# Shaping an antibody against an archaeal SCP2 domain

The starting design is an antibody Fv set against an SCP2 domain-containing protein from a Candidatus Lokiarchaeota archaeon. Every structure and binding effect described here is predicted by computation, not measured.

Target: MASKEELKEKGLRGFAKVVYTQLAPLNDNELFKEQYKETSLKVLLNPNDQLKAALIIFENGTVDVTEYKKSEPTMNLVKRKNLIGYDAMLQVSTQLLFDIVSGKASVVKLMKDDVKDRNIKVKGKLKLLKLLKAFTLLEKTDESSK

Starting design: VH: QVQLQQSGPGLVKPSGTLSLTCAVSGASLTSGVWLSWVRQSPGRGLEWIGGIFADGDPYYSPSLKSRVTMSVDQPKNQFSLHLTSVTAADTAVYYCARDYRLEDYWGQGTLVTVSS VL: DIQLTQSPSSLSVSVGDRVTITCRASQAIGRILAWYQQKPGKAPKLLLYAANKLQSGVPSRFSGSGSGTDFTLTISSLQPEDFATYYCQHDDDLPFFGGGTKVEIK

Co-folded model of the target and the binder:
Amino acid sequence: MASKEELKEKGLRGFAKVVYTQLAPLNDNELFKEQYKETSLKVLLNPNDQLKAALIIFENGTVDVTEYKKSEPTMNLVKRKNLIGYDAMLQVSTQLLFDIVSGKASVVKLMKDDVKDRNIKVKGKLKLLKLLKAFTLLEKTDESSK
Amino acid sequence: QVQLQQSGPGLVKPSGTLSLTCAVSGASLTSGVWLSWVRQSPGRGLEWIGGIFADGDPYYSPSLKSRVTMSVDQPKNQFSLHLTSVTAADTAVYYCARDYRLEDYWGQGTLVTVSS
Amino acid sequence: DIQLTQSPSSLSVSVGDRVTITCRASQAIGRILAWYQQKPGKAPKLLLYAANKLQSGVPSRFSGSGSGTDFTLTISSLQPEDFATYYCQHDDDLPFFGGGTKVEIK
Repeated sequence: MASKEELKEKGLRGFAKVVYTQLAPLNDNELFKEQYKETSLKVLLNPNDQLKAALIIFENGTVDVTEYKKSEPTMNLVKRKNLIGYDAMLQVSTQLLFDIVSGKASVVKLMKDDVKDRNIKVKGKLKLLKLLKAFTLLEKTDESSK
Repeated sequence: QVQLQQSGPGLVKPSGTLSLTCAVSGASLTSGVWLSWVRQSPGRGLEWIGGIFADGDPYYSPSLKSRVTMSVDQPKNQFSLHLTSVTAADTAVYYCARDYRLEDYWGQGTLVTVSS
Repeated sequence: DIQLTQSPSSLSVSVGDRVTITCRASQAIGRILAWYQQKPGKAPKLLLYAANKLQSGVPSRFSGSGSGTDFTLTISSLQPEDFATYYCQHDDDLPFFGGGTKVEIK
């Protein structure tokens, strides 16, 4: 069971580190700083096949990531909204999370298919659009990347 | 600028203990910093030995865990490796490394030879 | 434990060649994979993280691809300074390395 204090004290390895490395360039993006300067939002990415989830924190035109370590890879975090303090959550496989983050998979299609698939959970759909918008700003910043 | 300086004896007798220290300058060993030891036998590939967060519990390679201990001395800004009951198979260049977010720094390497 | 299998174990190539090195994970690891370059007598140097992101200061002729189990490091036009051994690594709590791929002059 994680507390707010456990989330603050964790370093970043594995999944959460990869999420951080994808988002960190936004902190040097002037368009992101301006468009997100009033944003206060926490988005949990919970892969159902990893021991770690990543809590993305948008605050005052910055983004950071902390990790939440689960007791087992399949641990469902839907009921832990208040304990973890997330405003939105996306729970799918690690592979699909990275495909969404990179623009290779559609979040809209996933949200529509969510009804019967216990491995796919989406909470805070409108707030997730803020995360997706941030990724579009990242793509404009990182156009030299392969 | 962050630098990792390794120290420790380069020659260890069989059945003895290999002990190495990595001193970090230019950055503090804070709670989110990942510290590791990696070795490379002559003509061979890289082998991860173990890793530890500066204020956390260690993770050890399963093949070495019965003989390896890592520790962190935050006040001295250092971390250490101890490997017991060494044999000739433990002859290798040993590297320390510090990983924090997008930062990746390595020590210069220390050749440790296990020989009588 | 995640096992990483690199292929080939060595390559003989010429300056200007396109070089492709593969790394296969024993189970899906998403993009939790790093690539290192090591020259004789030197510490490893991080080239790519998160499967396809270049570390600061790494030339753009290096690129990475893959997600899941199959990963590729590509050097688009080999330069003399690129003769080295390349390692993939599962960059998690038990960050095992692949066996390495030695890229040497033909």

Numbering runs sequentially along each chain. Antibody residues are labelled VH or VL, and unlabelled residues are the target's.

The Fv sits over a basic stretch of the target. VH Asp99 and VL Asp91 each form salt bridges with Arg13 and Lys17, while VL Asp92 and VL Asp93 pair with Lys52. Nearby, CDR-L1 lies against a nonpolar patch around Phe98. Each round makes substitutions in the parent, the best design so far.

## CDR-L3 and the heavy-chain loops

Round 1 combines VH G32K and D99Y with VL D92G and D93Y. VH Gly32 grazes Gly11, and the three aspartates pair with Arg13, Lys17 and Lys52.

The predicted change in binding is a large decrease. No reliable pose emerges, so new contacts cannot be read. Removing three acids and adding a lysine probably spoils the charge match with this basic surface.

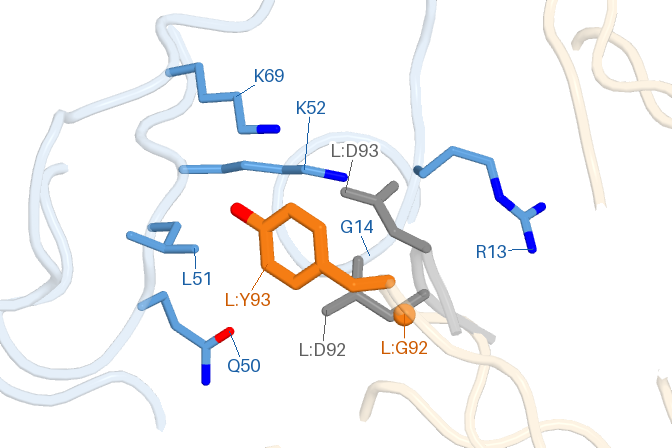
VL D93Y and D92G overlaid on the parent's pose near Arg13, Gly14 and Lys52, with old side chains gray, new ones orange and target residues blue. Here and below, any dashes link polar atoms that lie close in one sampled model; the discussion ignores those that don't recur across predictions.

Round 2 makes VH G32F, at the glycine beside Gly11, and VH Y59W, at a tyrosine that hydrogen-bonds to Lys69.

After these substitutions, predicted affinity is much lower, and the docking is uncertain. A phenyl ring may not fit where glycine sat, and tryptophan lacks the tyrosine hydroxyl. Either could be responsible.

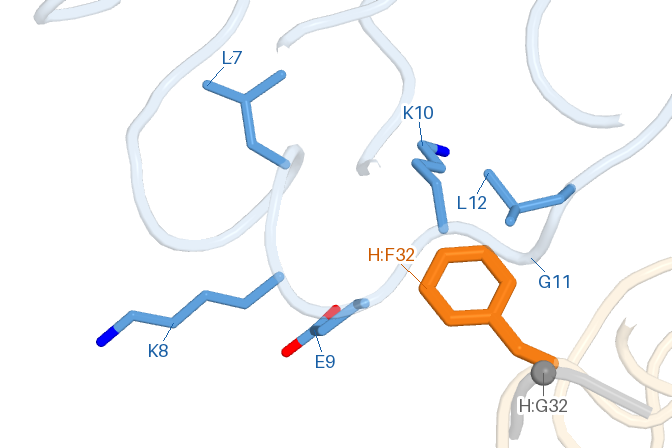
VH G32F overlaid on the parent's pose beside target residues Leu7 to Leu12.

## The light-chain loops from Arg13 to Phe98

Round 3 joins VH W34E with VL R31V, I32H and D92T. VH Trp34 rests on Arg13. VL Arg31 touches Phe98 and bonds to Ser102 and the target's Asp99. VL Ile32 nestles against Gly14, Phe15, Val18 and Phe98, and VL Asp92 contacts Arg13, Gly14 and Lys52.

Benchmarked against the parent, the variant ranks far lower for predicted binding, with no dependable pose. Two hydrophobic contact residues turn polar at once, which plausibly costs packing.

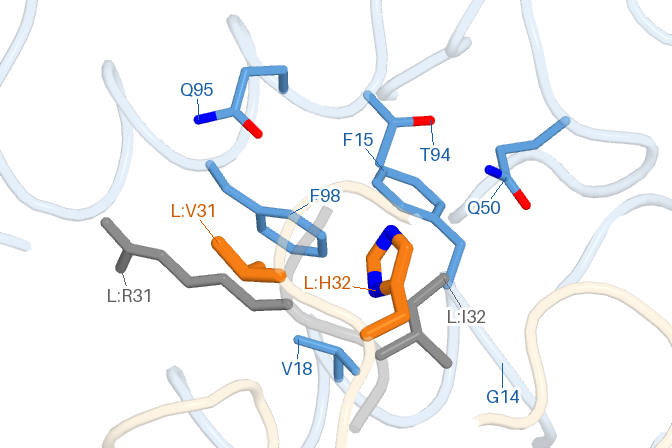
VL I32H and R31V overlaid on the parent's pose near Phe15, Val18 and Phe98.

Round 4 introduces VH S31I and VL D91N, D92N and D93N. The serine skims Glu9, while the aspartates bridge to Arg13, Lys17 and Lys52.

In the model, the complex forms far less readily, and its geometry is unresolved. Asparagine keeps aspartate's shape without its charge, so CDR-L3 likely needs at least some of its acidity.

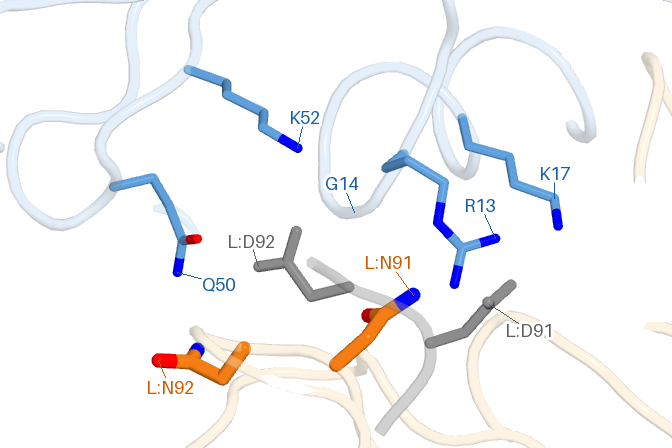
VL D92N and D91N overlaid on the parent's pose near Arg13, Lys17 and Lys52.

Round 5 takes VH W34E with VL I32H, D92Y and D93Y. The original residues cover Arg13, fill the Phe98 patch and supply both salt bridges to Lys52.

With these substitutions, the Fv is predicted to bind much less tightly. No trustworthy pose is found. Lost packing and lost charge pairing are both plausible causes.

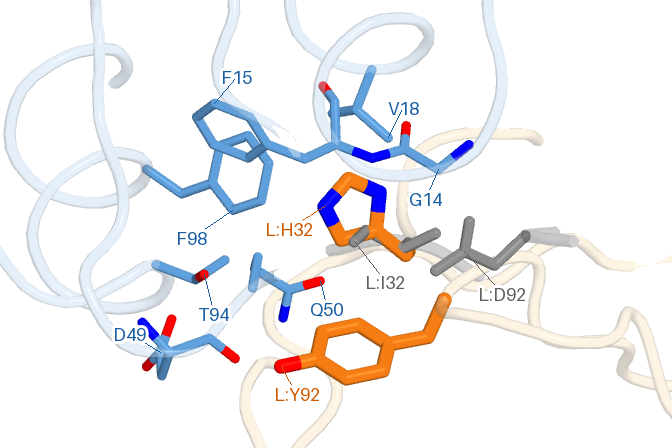
VL I32H and D92Y overlaid on the parent's pose near Phe15, Gln50 and Phe98.

Round 6 pairs VH V33A with VL G30Y. The valine has no lasting target contact, and the glycine only brushes Thr94, Gln95 and Phe98.

The predicted change in binding is an increase, and this variant becomes the parent. VL Tyr30 now lies against all three residues, while VH Ala33 stays clear of the target. The ring probably helps by filling unused space, though an indirect effect of the alanine remains possible.

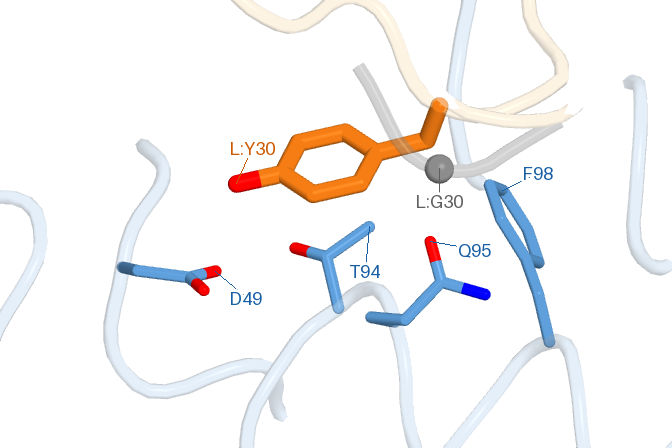
VL G30Y with Asp49, Thr94, Gln95 and Phe98.

Round 7 tries VL I32H and D91N. The isoleucine sits in the nonpolar patch. The aspartate pairs with Arg13 and Lys17, and its backbone bonds to that of Gly14.

After this pair, computed affinity is far lower, with no reliable pose. Both substitutions keep roughly the original size, suggesting that hydrophobicity at the first site, charge at the second, or both are important.

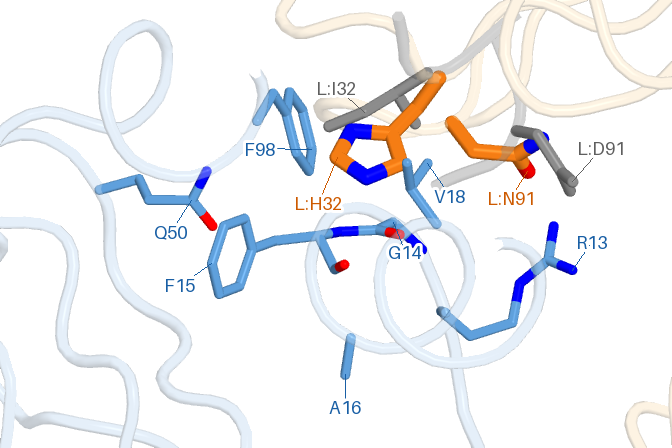
VL I32H and D91N overlaid on the parent's pose near Arg13, Phe15, Val18 and Phe98.

## CDR-H3 and its neighbouring loops

Round 8 combines VH T30S and R101Y with VL R31M and P95A. VH Thr30 makes no steady contact, and VH Arg101 lies on Leu12 and Tyr20 while pairing with Asp64. In this parent VL Arg31 contacts only Phe98, and VL Pro95 grazes Arg13.

Against the parent, the variant ranks lower for predicted binding. VH Tyr101 keeps Tyr20 but loses Leu12, and offers Asp64 a hydrogen bond instead of a salt bridge. The other three positions keep their contact pattern, so this exchange is the likeliest cost.

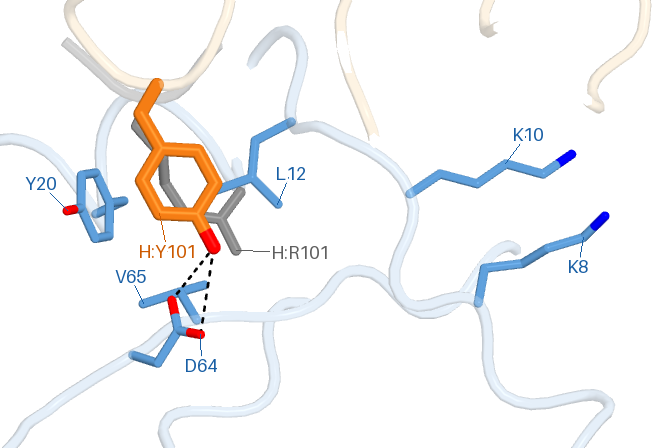
VH R101Y with Leu12, Tyr20 and Asp64.

Round 9 makes VH L102M and VL R31L, whose original side chains rest on Thr21 and Phe98, respectively.

The modelled complex forms much less readily and has no well-defined pose. Flexible methionine may fit Thr21 less well than branched leucine, but the known contacts do not explain so large a drop.

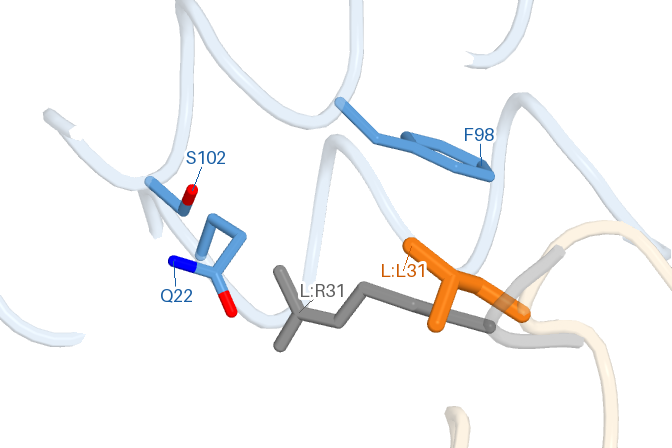
VL R31L overlaid on the parent's pose near Gln22, Phe98 and Ser102.

Round 10 brings together VH T30S, A54G and P58T with VL D92N. None of the VH residues steadily touches the target, whereas VL Asp92 contacts Arg13, Gly14 and Lys52.

With these substitutions, the Fv is predicted to bind about as tightly, so the parent stays. VL Asn92 hydrogen-bonds to Gln50 instead, and VH Ser30 skims Glu9. VH Asp57 gains a salt bridge to Lys69, VH Asp99 loses its bridge to Arg13, and VL Asp91 shifts its packing from Lys17 to Arg13. Gains and losses seem to balance, so this one CDR-L3 charge appears dispensable here.

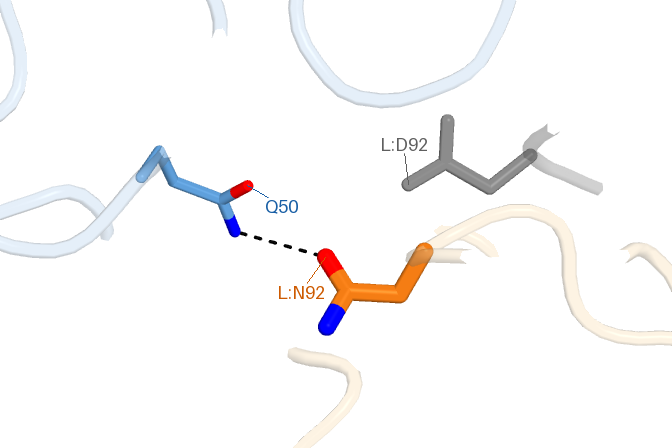
VL D92N beside Gln50, with the parent overlaid on the variant's pose.

Round 11 makes VL R31L, at the arginine on Phe98, and VL D93F, at an aspartate paired with Lys52.

The predicted change in binding is essentially none, and neither is kept. VL Leu31 touches Val18 and Phe98, while VL Phe93 lies against Arg13, Lys52 and Glu67. Packing may make up for the lost salt bridge. The result also casts suspicion on VH L102M in round 9, unless the phenylalanine is masking a penalty from VL R31L.

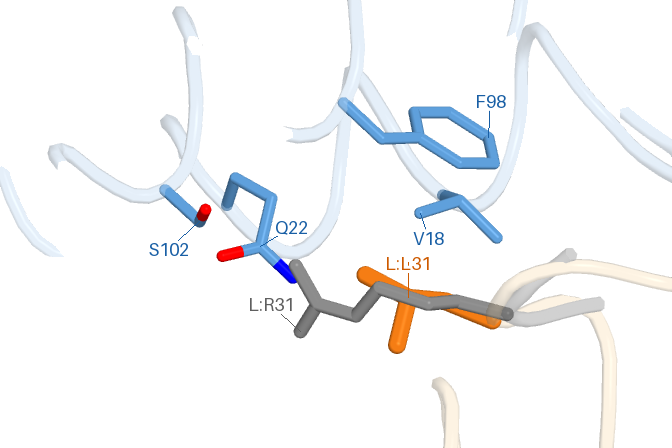
VL R31L with Val18, Gln22, Phe98 and Ser102.

## The surface from Glu9 to Thr21

Round 12 pairs VH S31Y with VL Y49E. The serine barely reaches Glu9, and the framework tyrosine rests on Thr21.

After these substitutions, predicted affinity is about the same, and the parent is retained. VH Tyr31 packs against Glu9, VL Glu49 pairs with Lys17, and VH Arg101 adds a hydrogen bond to the Lys10 backbone. Lost packing on Thr21 and the cost of desolvating a glutamate may cancel these gains.

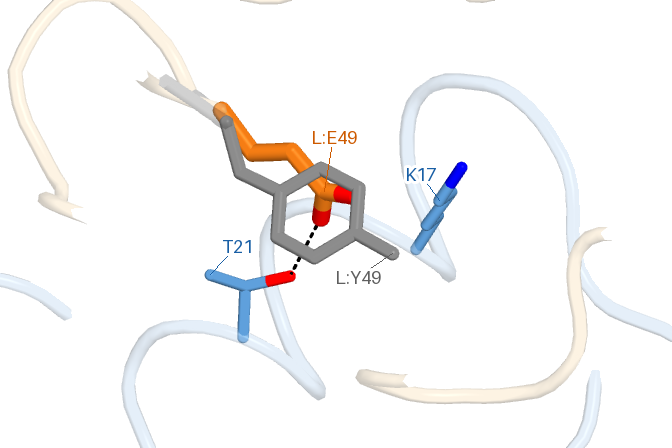
VL Y49E with Lys17 and Thr21.

Round 13 combines VH R101Y with VL R31I, A50Y and P95Y. The original residues contact, in turn, Leu12, Tyr20 and Asp64; Phe98; Val18; and, lightly, Arg13.

Benchmarked against the parent, the variant ranks far lower for predicted binding. VH Tyr101 leaves Asp64, touching Leu7, Lys8, Lys17 and Tyr20 and bonding to the Lys10 backbone. VL Tyr50 adds a hydrogen bond to Thr21, and VL Tyr95 rests on Arg13. However, VL Ile31 and VL Ile32 both lose Phe98, and VL Asp91 loses its Gly14 bond and Lys17 packing. Three new rings may push the Fv off its established contacts.

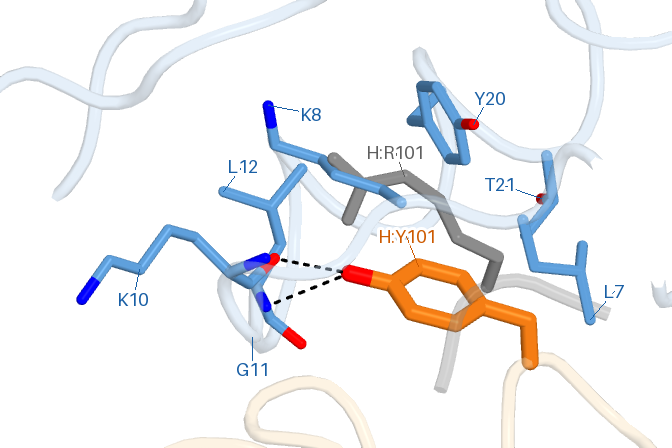
VH R101Y with Leu7, Lys8, Lys10 and Tyr20.

Round 14 makes VH F53I and L102E with VL I32V and D92T. VH Phe53 covers Gly11 and Arg13, VH Leu102 meets Thr21, VL Ile32 fills the nonpolar patch, and VL Asp92 contacts Arg13, Gly14 and Lys52.

The complex is predicted to form far less readily. VH Ile53, VH Glu102 and VL Thr92 only graze the target, and the shorter VL Val32 misses Phe15 and Phe98. VL Asp91 shifts from Lys17 toward Arg13 and Gly14, and VL Asp93 loses Lys52. The interface seems to loosen in several places at once.

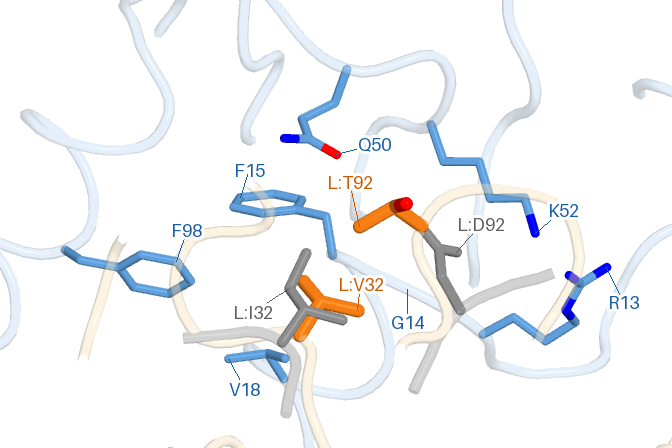
VL I32V and D92T with Gly14, Phe15, Val18, Gln50 and Phe98.

Round 15 joins VH T30K, W34Y and D57R with VL P95K. VH Thr30 and VH Asp57 have no steady contacts, VH Trp34 rests on Arg13, and VL Pro95 grazes it.

With these substitutions, the Fv is predicted to bind more tightly, and all four are kept. VH Arg57 forms a salt bridge with Glu9, and VH Tyr34 preserves the aromatic contact with Arg13. VL Lys95 packs against Arg13 despite their like charges, while VH Lys30 stays off the target. The new salt bridge is a plausible contributor, but no variant isolates it.

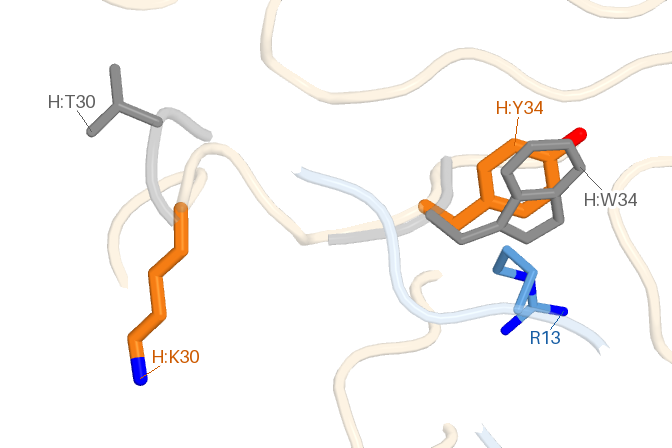
VH W34Y and T30K, with the target's Arg13.

## The whole interface

The round 15 variant is the best overall, with a confidently modelled interface and far better predicted binding than the start. It carries VH T30K, V33A, W34Y and D57R and VL G30Y and P95K.

Final design: VH: QVQLQQSGPGLVKPSGTLSLTCAVSGASLKSGAYLSWVRQSPGRGLEWIGGIFADGRPYYSPSLKSRVTMSVDQPKNQFSLHLTSVTAADTAVYYCARDYRLEDYWGQGTLVTVSS VL: DIQLTQSPSSLSVSVGDRVTITCRASQAIYRILAWYQQKPGKAPKLLLYAANKLQSGVPSRFSGSGSGTDFTLTISSLQPEDFATYYCQHDDDLKFFGGGTKVEIK

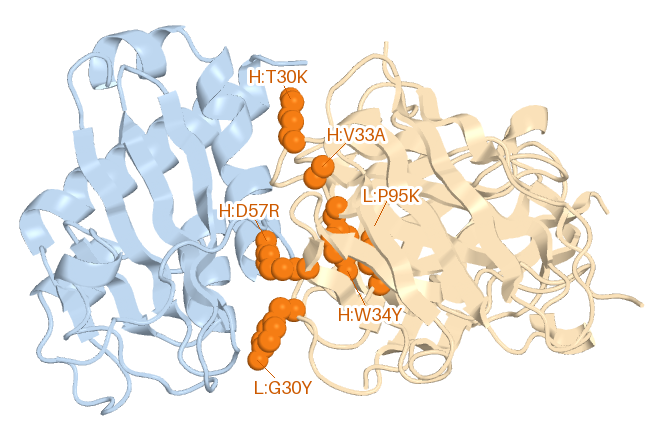
The final complex, with the target pale blue, the Fv pale orange and side chains that differ from the start as orange spheres.

Although most evidence comes from combined substitutions, the predictions favor an acidic centre: VH Asp99 and VL Asp91 facing Arg13 and Lys17, with aromatic rings at VH 34 and VH 53 packed against Arg13. At the Phe98 patch they favor isoleucine at VL 32 and tyrosine at VL 30, which in the final model also hydrogen-bonds to Asp49. Around the centre, they favor arginine at VH 101 for Asp64, leucine at VH 102 for Tyr20 and Thr21, and possibly arginine at VH 57 for Glu9.

VL 31 can accept leucine, and VL 92 or VL 93 can give up its charge in some combinations. The predictions argue against stripping several CDR-L3 acids together, making the hydrophobic contacts smaller or more polar, enlarging VH Gly32, and adding bulk that displaces existing contacts.